The target is a DUF4375 domain-containing protein from Bacillales.

Target sequence: MKNIKEISAFYYLCLITGYYSKQDIIEWADRCIAEFQFPYELIELSLSKGRSLNYIASILKSIYAKDVLNEPLYKLLGLLVQNLEDDQITNDDFFTYLNRILSEGSVFTINEELHHAIDRLDDGYYLATEGIYGDLDTLKDKAIEDLKKYKEYISIFEEA

Starting minibinder: PRRRDDDDEDDEDDDEDEEFTPEEVLENYKRLLRRVGKAFQKSMKKNGGQAEEIKAQYIQYLAFIEAKTEKEMAEVLARQ

Computed backbone of the complex, before any changes:
Amino acid sequence: MKNIKEISAFYYLCLITGYYSKQDIIEWADRCIAEFQFPYELIELSLSKGRSLNYIASILKSIYAKDVLNEPLYKLLGLLVQNLEDDQITNDDFFTYLNRILSEGSVFTINEELHHAIDRLDDGYYLATEGIYGDLDTLKDKAIEDLKKYKEYISIFEEA
Amino acid sequence: PRRRDDDDEDDEDDDEDEEFTPEEVLENYKRLLRRVGKAFQKSMKKNGGQAEEIKAQYIQYLAFIEAKTEKEMAEVLARQ
């Protein structure tokens, strides 16, 4: 399996943020198994229907072996921006994913500039939805502008 | 404005393992055997010059799947 560590870290991040479901992880494992050149952990994932999120997440972590990998985060951000631009996800979903990235970021080290950018967008969403400051349309445009550079990472790890 | 302020905590219980029935354990086993068997057949067609290595790997995958399924079944039956 090429890039299996990076791909597993990407699926871990997608799972803990809620961007992918447990079923999405299992389907990925089954697709990898179809190529007949796969680590045994993918068998464990394929057998994990009905297991908790934490159980599935722990198998993914065992594959990437605690490495801190930034490119999986950049790929997720690119996908989120593209989906927001294309109306494939709502504003609420998008900002929920950003919030989860801030709170669940054990798989990667976010550089301070990126962390600050995500944190400001998260705070802006809270202020807008509470009626304290700003509006959601302006914030959507800001999020796209701030994060659009990550769209170039959408195509990494294309093969299982 | 979700995870930072007021989300309903009890709606996150999908983190818990479901209690499998023996039938569900068998269903997972059969599904995985079918997929690995299809992958084996495809690999034998594509890489016939490596047939002995592919067969050896297939046997190892089957042994691993069987061991995992036996452990799962034993745990399920112990909880019954």

All structures and binding effects here are computed estimates that experiments would still have to confirm.

## Round 1: Y61G

The Y61G variant's predicted affinity is far below that of the starting design, our first incumbent. From the binder's third helix, Y61 lies against target F36, F38, Y40 and I43 and hydrogen bonds to the F38 backbone. Glycine offers this hydrophobic patch nothing, and the model can no longer place the binder reliably.

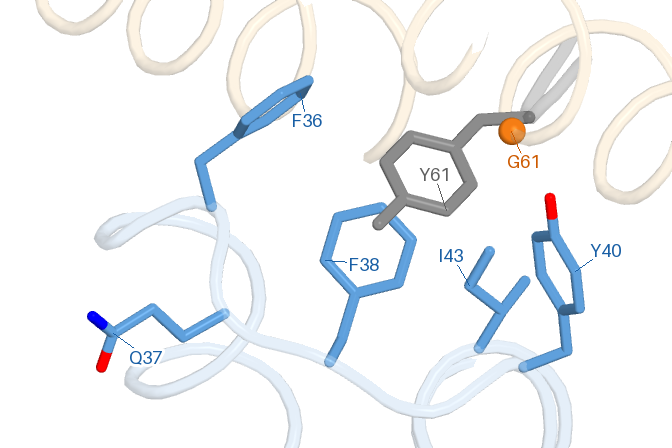
Y61G beside target F36, F38, Y40 and I43, with the old side chain gray, the new one orange and target residues blue. The close-ups each come from a single predicted structure, whose polar contacts are dashed; the description keeps to bonds found in a majority of the models.

## Round 2: Q60P

With Q60P, the complex is predicted to form much less readily. Binder Q60 hydrogen bonds to target Y40, which proline only grazes. Proline also tends to distort a helix, perhaps explaining why the binder's A39 and F40 lose target F36 and its L32 loses target S46.

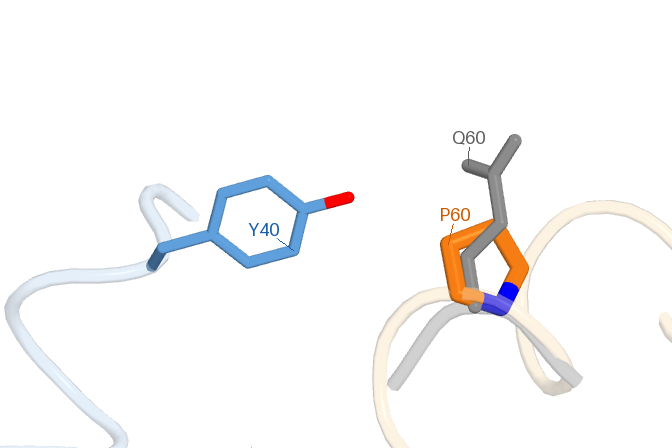
Q60P next to target Y40.

## Round 3: E16D/R35Y

The modeled complex suggests that E16D/R35Y greatly loosens binding. Binder loop residue 16 only brushes target S52 in either form. In helix 2, tyrosine keeps R35's contact with target D30 but not its salt bridge. The broad ring may fit poorly, though neither mutation is tested alone.

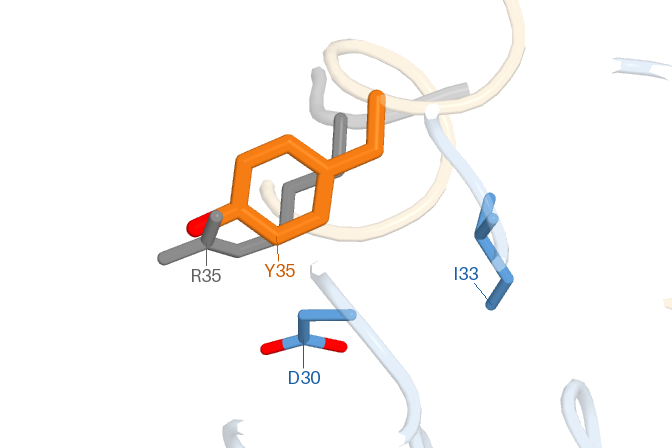
R35Y with target D30 and I33.

## Round 4: Q60F

What Q60F produces is much weaker predicted binding. The ring rests against target Y40 but cannot reproduce glutamine's hydrogen bond. The binder shifts, its Q57 also loses a hydrogen bond to Y40, and its K68 stops packing against target E44. This tyrosine appears to prefer polar partners here.

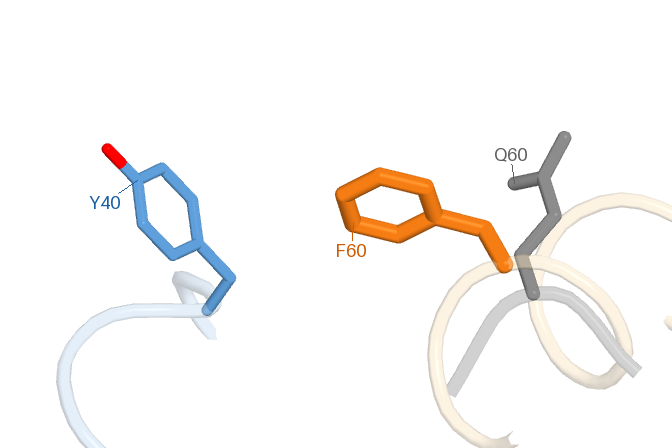
Q60F alongside target Y40.

## Round 5: A39V

Against the target, A39V is predicted to perform worse than the incumbent. In binder helix 2, alanine sits against target A34 and F36, whereas valine meets I33 and F38 in a shifted pose. Some packing appears elsewhere, but the binder's loop loses the D17 salt bridge to target R51 and the E18 backbone bond to target G50. The branched side chain probably needs too much room.

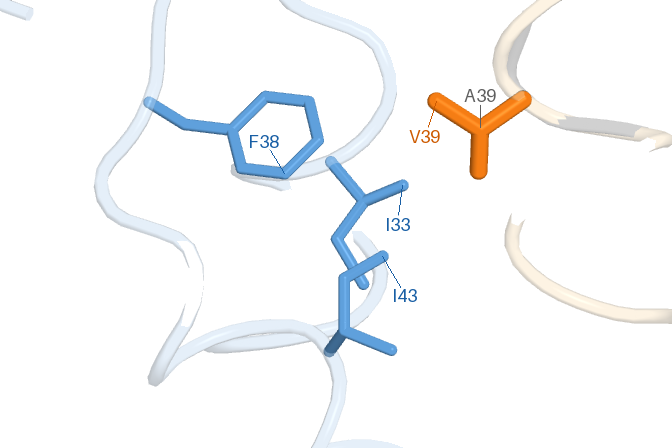
A39V near target I33, F38 and I43, with the old binder laid onto the new pose.

## Round 6: R3Q

R3Q is expected to leave the complex essentially unchanged. Near the binder's N terminus, R3 has only a marginal contact with target R100, and glutamine finds no lasting partner. There is apparently little to lose, so R3 stays.

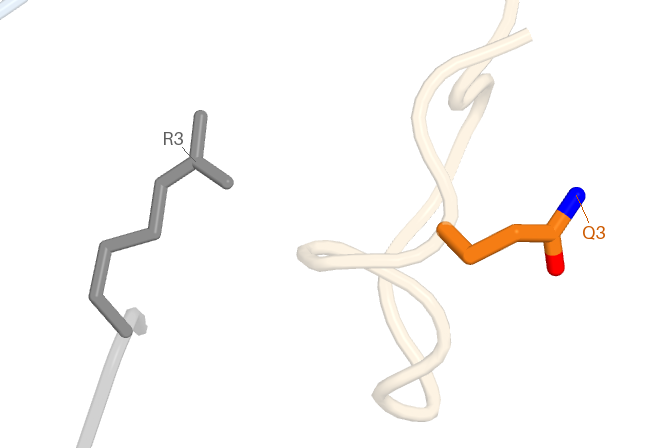
R3Q, with the old binder laid onto the new pose and no target residue close enough to draw.

## Round 7: E75M

The computed affinity of E75M is about the same as the incumbent's. In helix 3, binder E75 just reaches target R51, while methionine makes no consistent contact. Binder L32 also loses target S46, at no evident cost. The glutamate is retained.

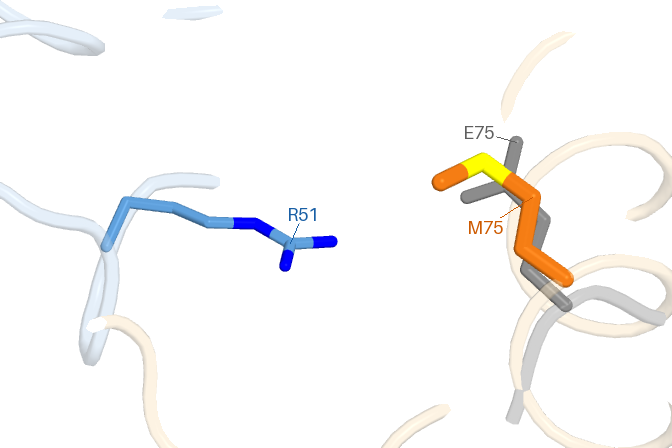
E75M near target R51.

## Round 8: Y61V

If the binder takes Y61V, the complex should form far less readily, according to the model, which finds no dependable placement. Valine is hydrophobic but presumably too short to span target F36, F38, Y40 and I43, and it has no hydroxyl for the F38 backbone. Like glycine, it leaves open whether ring or hydroxyl matters more.

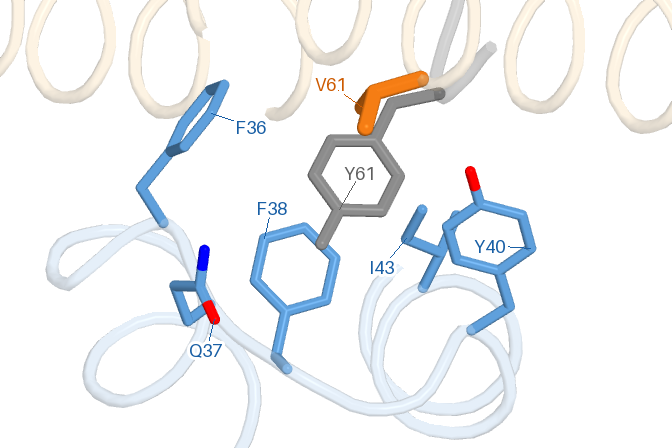
Y61V facing target F36, F38, Y40 and I43.

## Round 9: F20Y

The model suggests that F20Y tightens binding, making it the new incumbent. This binder loop ring moves from target K49 and G50 to G50 and R51, and binder D15 gains packing and hydrogen bonds with target N54. In exchange, binder E18 lets go of target G50, and binder R31 loses a hydrogen bond to target S46. A more polar ring may suit this charged loop, although the hydroxyl shows no bond of its own.

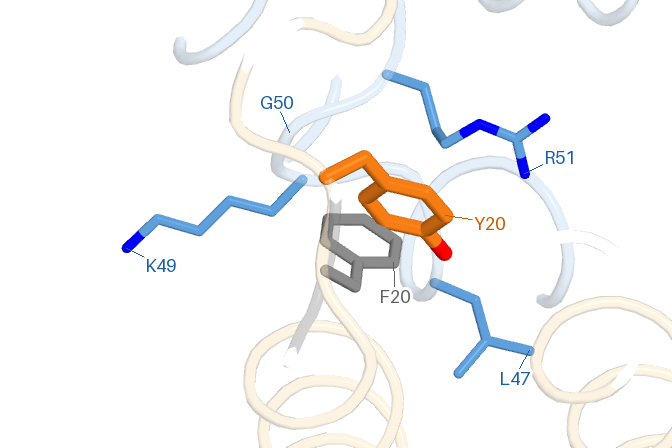
F20Y with target L47, K49, G50 and R51.

## Round 10: Y58M

Y58M produces roughly unaltered binding in the prediction and is not kept. Methionine covers target F36 from helix 3 as tyrosine did, suggesting that a flexible hydrophobic chain suffices. The pose shifts, with binder E24 reaching target K49 while binder D15 loosens its hold on target N54.

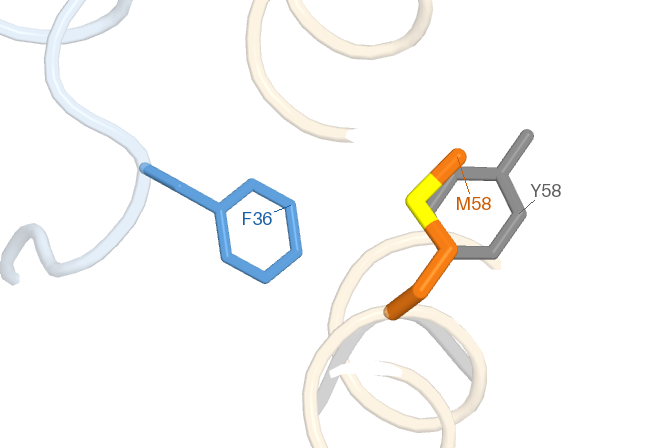
Y58M against target F36.

## Round 11: R2K/L32Q

R2K/L32Q is predicted to perform far worse than the incumbent, with no reliable docking arrangement. Binder R2 has no stable target contact to give up, but L32, in helix 2, nestles among target I33, I43, S46 and L47. A polar amide in that largely greasy site is the likelier cause, though the pairing prevents a firm assignment.

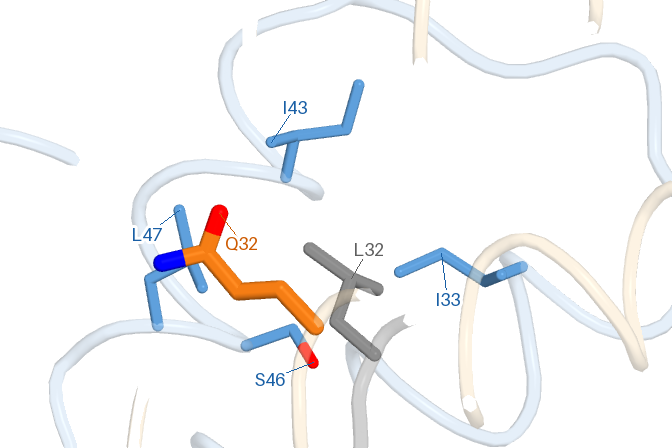
L32Q among target I33, I43, S46 and L47, with the variant laid onto the earlier design's pose.

## Round 12: D17E/F64L

D17E/F64L is expected to weaken the complex greatly. Binder D17 forms a salt bridge with target R51 and a hydrogen bond to the S52 backbone; the longer glutamate touches both residues but makes neither bond. In helix 3, leucine keeps only Y40 of F64's target partners, losing I43 and E44. The binder shifts, and its N28 leaves target L47. Either mutation could be responsible.

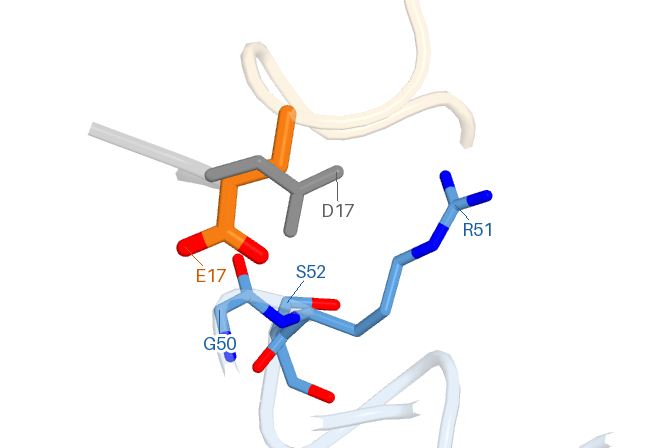
D17E beside target G50, R51 and S52.

## Round 13: E24D/A39L

Predicted affinity for E24D/A39L falls far below the incumbent's, and the binder's position becomes uncertain. Binder E24 only skims target K49 and G50, whereas A39 fits against target A34 and F36. Given the valine result, crowding by leucine is plausible, but a contribution from E24D cannot be excluded.

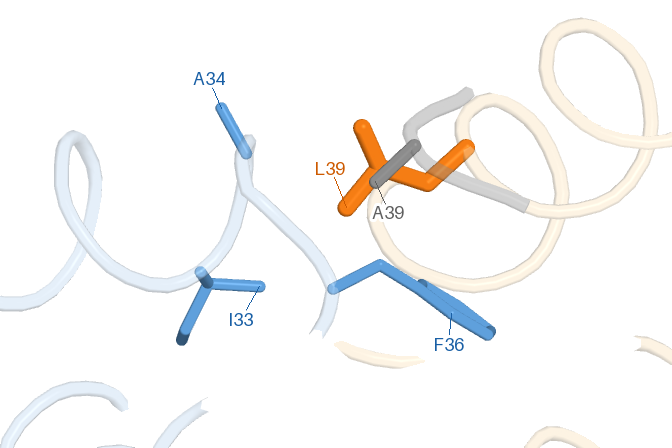
A39L near target I33, A34 and F36.

## Round 14: R4Q

With R4Q, the complex is predicted to form about as readily, so the incumbent stands. Binder R4 makes glancing contact with target N99 and S103, and glutamine holds on to neither. The pose shifts and binder D15 loses part of its contact with target N54, suggesting that neither interaction carries much weight.

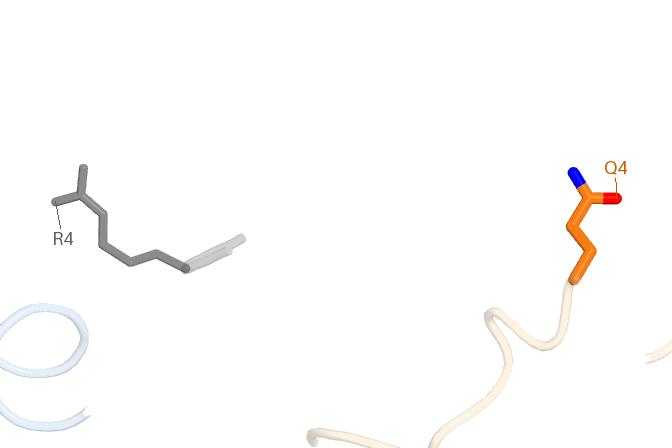
R4Q, with the old binder laid onto the new pose and no target residue within drawing range.

## Round 15: E72Q

The modeled complex suggests that E72Q tightens binding, and it joins F20Y in the incumbent. In helix 3, binder E72 has a salt bridge to target R51 and a hydrogen bond to Y55; glutamine only brushes these and L47. Binder E75 takes over the salt bridge and E24 meets target K49, while a few other contacts lapse. One acid beside R51 may be enough here, but the contacts do not clearly explain the gain.

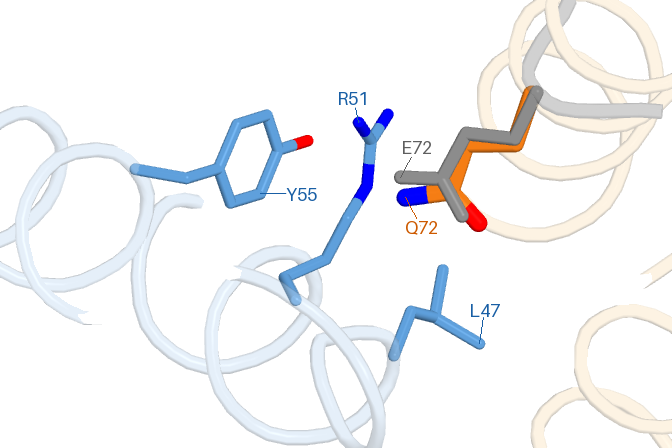
E72Q with target L47, R51 and Y55.

## Round 16: L32M/I65F

What L32M/I65F yields is much weaker predicted binding, without a trustworthy pose. Binder L32 and I65 both contact target I43, from helices 2 and 3 respectively. The replacements remain hydrophobic, but one is longer and the other bulkier, so shape probably matters around I43. Their separate effects are unknown.

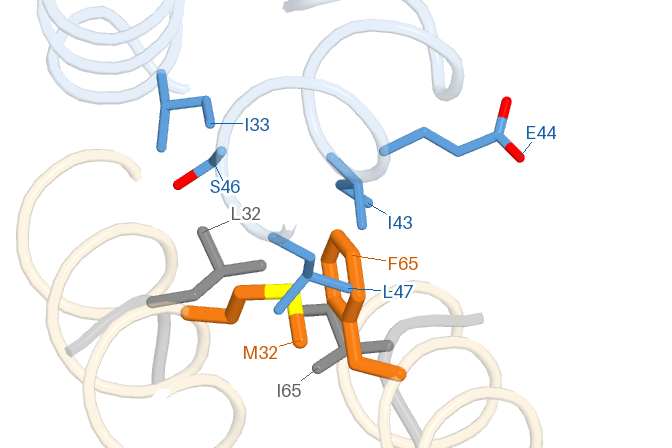
L32M/I65F around target I33, I43, E44, S46 and L47, with the variant laid onto the earlier design's pose.

## Round 17: R35L/Q72N

R35L/Q72N is predicted to outperform the incumbent, and both mutations are carried forward. Leucine gives up R35's salt bridge to target D30 but extends its packing to I33 and A34. Binder R31 now pairs with D30 and hydrogen bonds to the target's S46 backbone. Asparagine remains as peripheral as Q72. The added hydrophobic contact is an attractive explanation, though unproven without the single mutant. It also suggests that the tyrosine variant's problem was not simply the lost salt bridge.

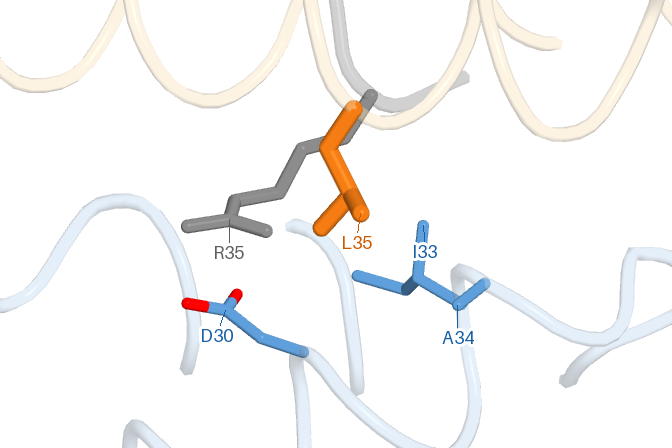
R35L against target D30, I33 and A34.

## Round 18: F64Y

F64Y is expected to leave the complex about as strong. The binder's ring still lies against target Y40 and I43, and the hydroxyl adds a hydrogen bond to E44. That bond may only repay the cost of displacing water, and F64 stays.

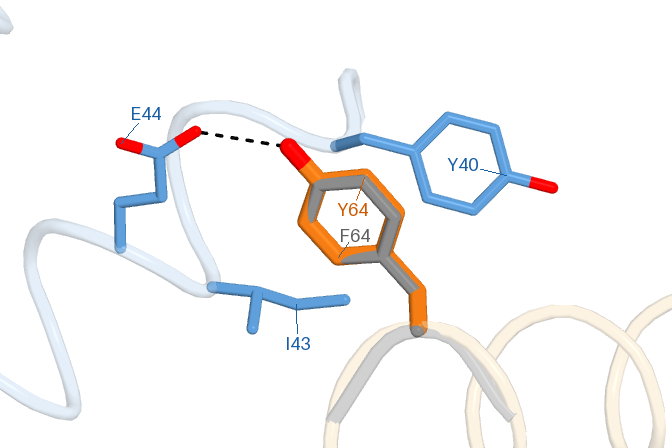
F64Y with target Y40, I43 and E44.

## Round 19: D14G

The D14G variant's computed affinity roughly matches the incumbent's. In helix 1, binder D14 has no persistent target partner, while glycine makes a backbone hydrogen bond with target L53. Extra flexibility may offset that bond, and the mutation is not adopted.

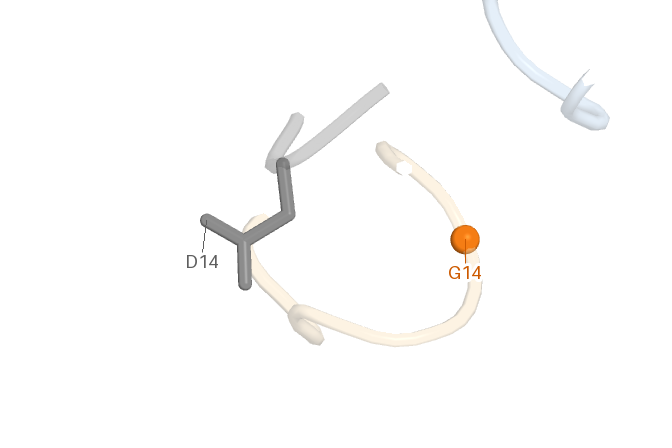
D14G, with the old binder laid onto the new pose and no target residue near enough to show.

## What the predictions favor

The best design carries F20Y, R35L and E72N, the last by way of glutamine. Its interface is modeled confidently, and it is predicted to bind far better than the start.

Final sequence: PRRRDDDDEDDEDDDEDEEYTPEEVLENYKRLLRLVGKAFQKSMKKNGGQAEEIKAQYIQYLAFIEAKTEKNMAEVLARQ

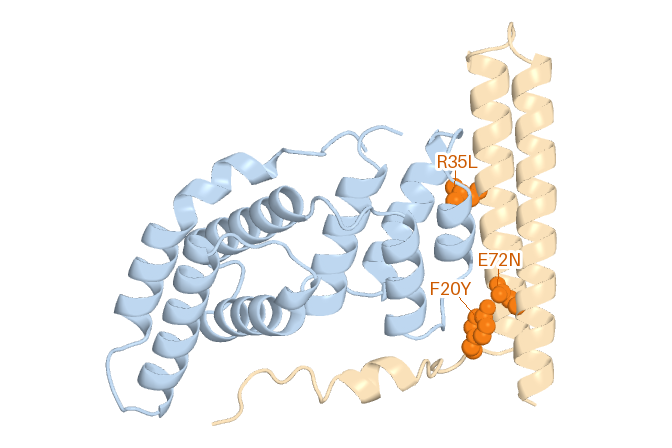
The whole final complex, with the target pale blue, the binder pale orange and side chains that differ from the start as orange spheres.

The predictions favor close-fitting hydrophobic side chains over the target's I33, F36, F38, Y40, I43 and L47. On the binder, that means tyrosine at 61, leucine at 32 and 35, isoleucine at 65 and an aromatic ring at 64, though the evidence for 32, 35 and 65 comes from paired mutations. Position 39 does best as a small alanine, while 58 accepts methionine or tyrosine.

Around this core, the favored design offers hydrogen bonds to target Y40 from binder Q57 and Q60, and positive charges to target D30 and E44 from binder R31 and K68. Target R51 is met by the binder's Y20 ring and the acids D17 and E75, with a neutral amide at 72.

The changes to avoid are shrinking binder Y61, enlarging A39, replacing Q60 with proline or phenylalanine, and probably making position 32 polar. Changes at binder positions 3, 4 and 14 bring no predicted benefit, and an extra hydrogen bond does not by itself make a better design.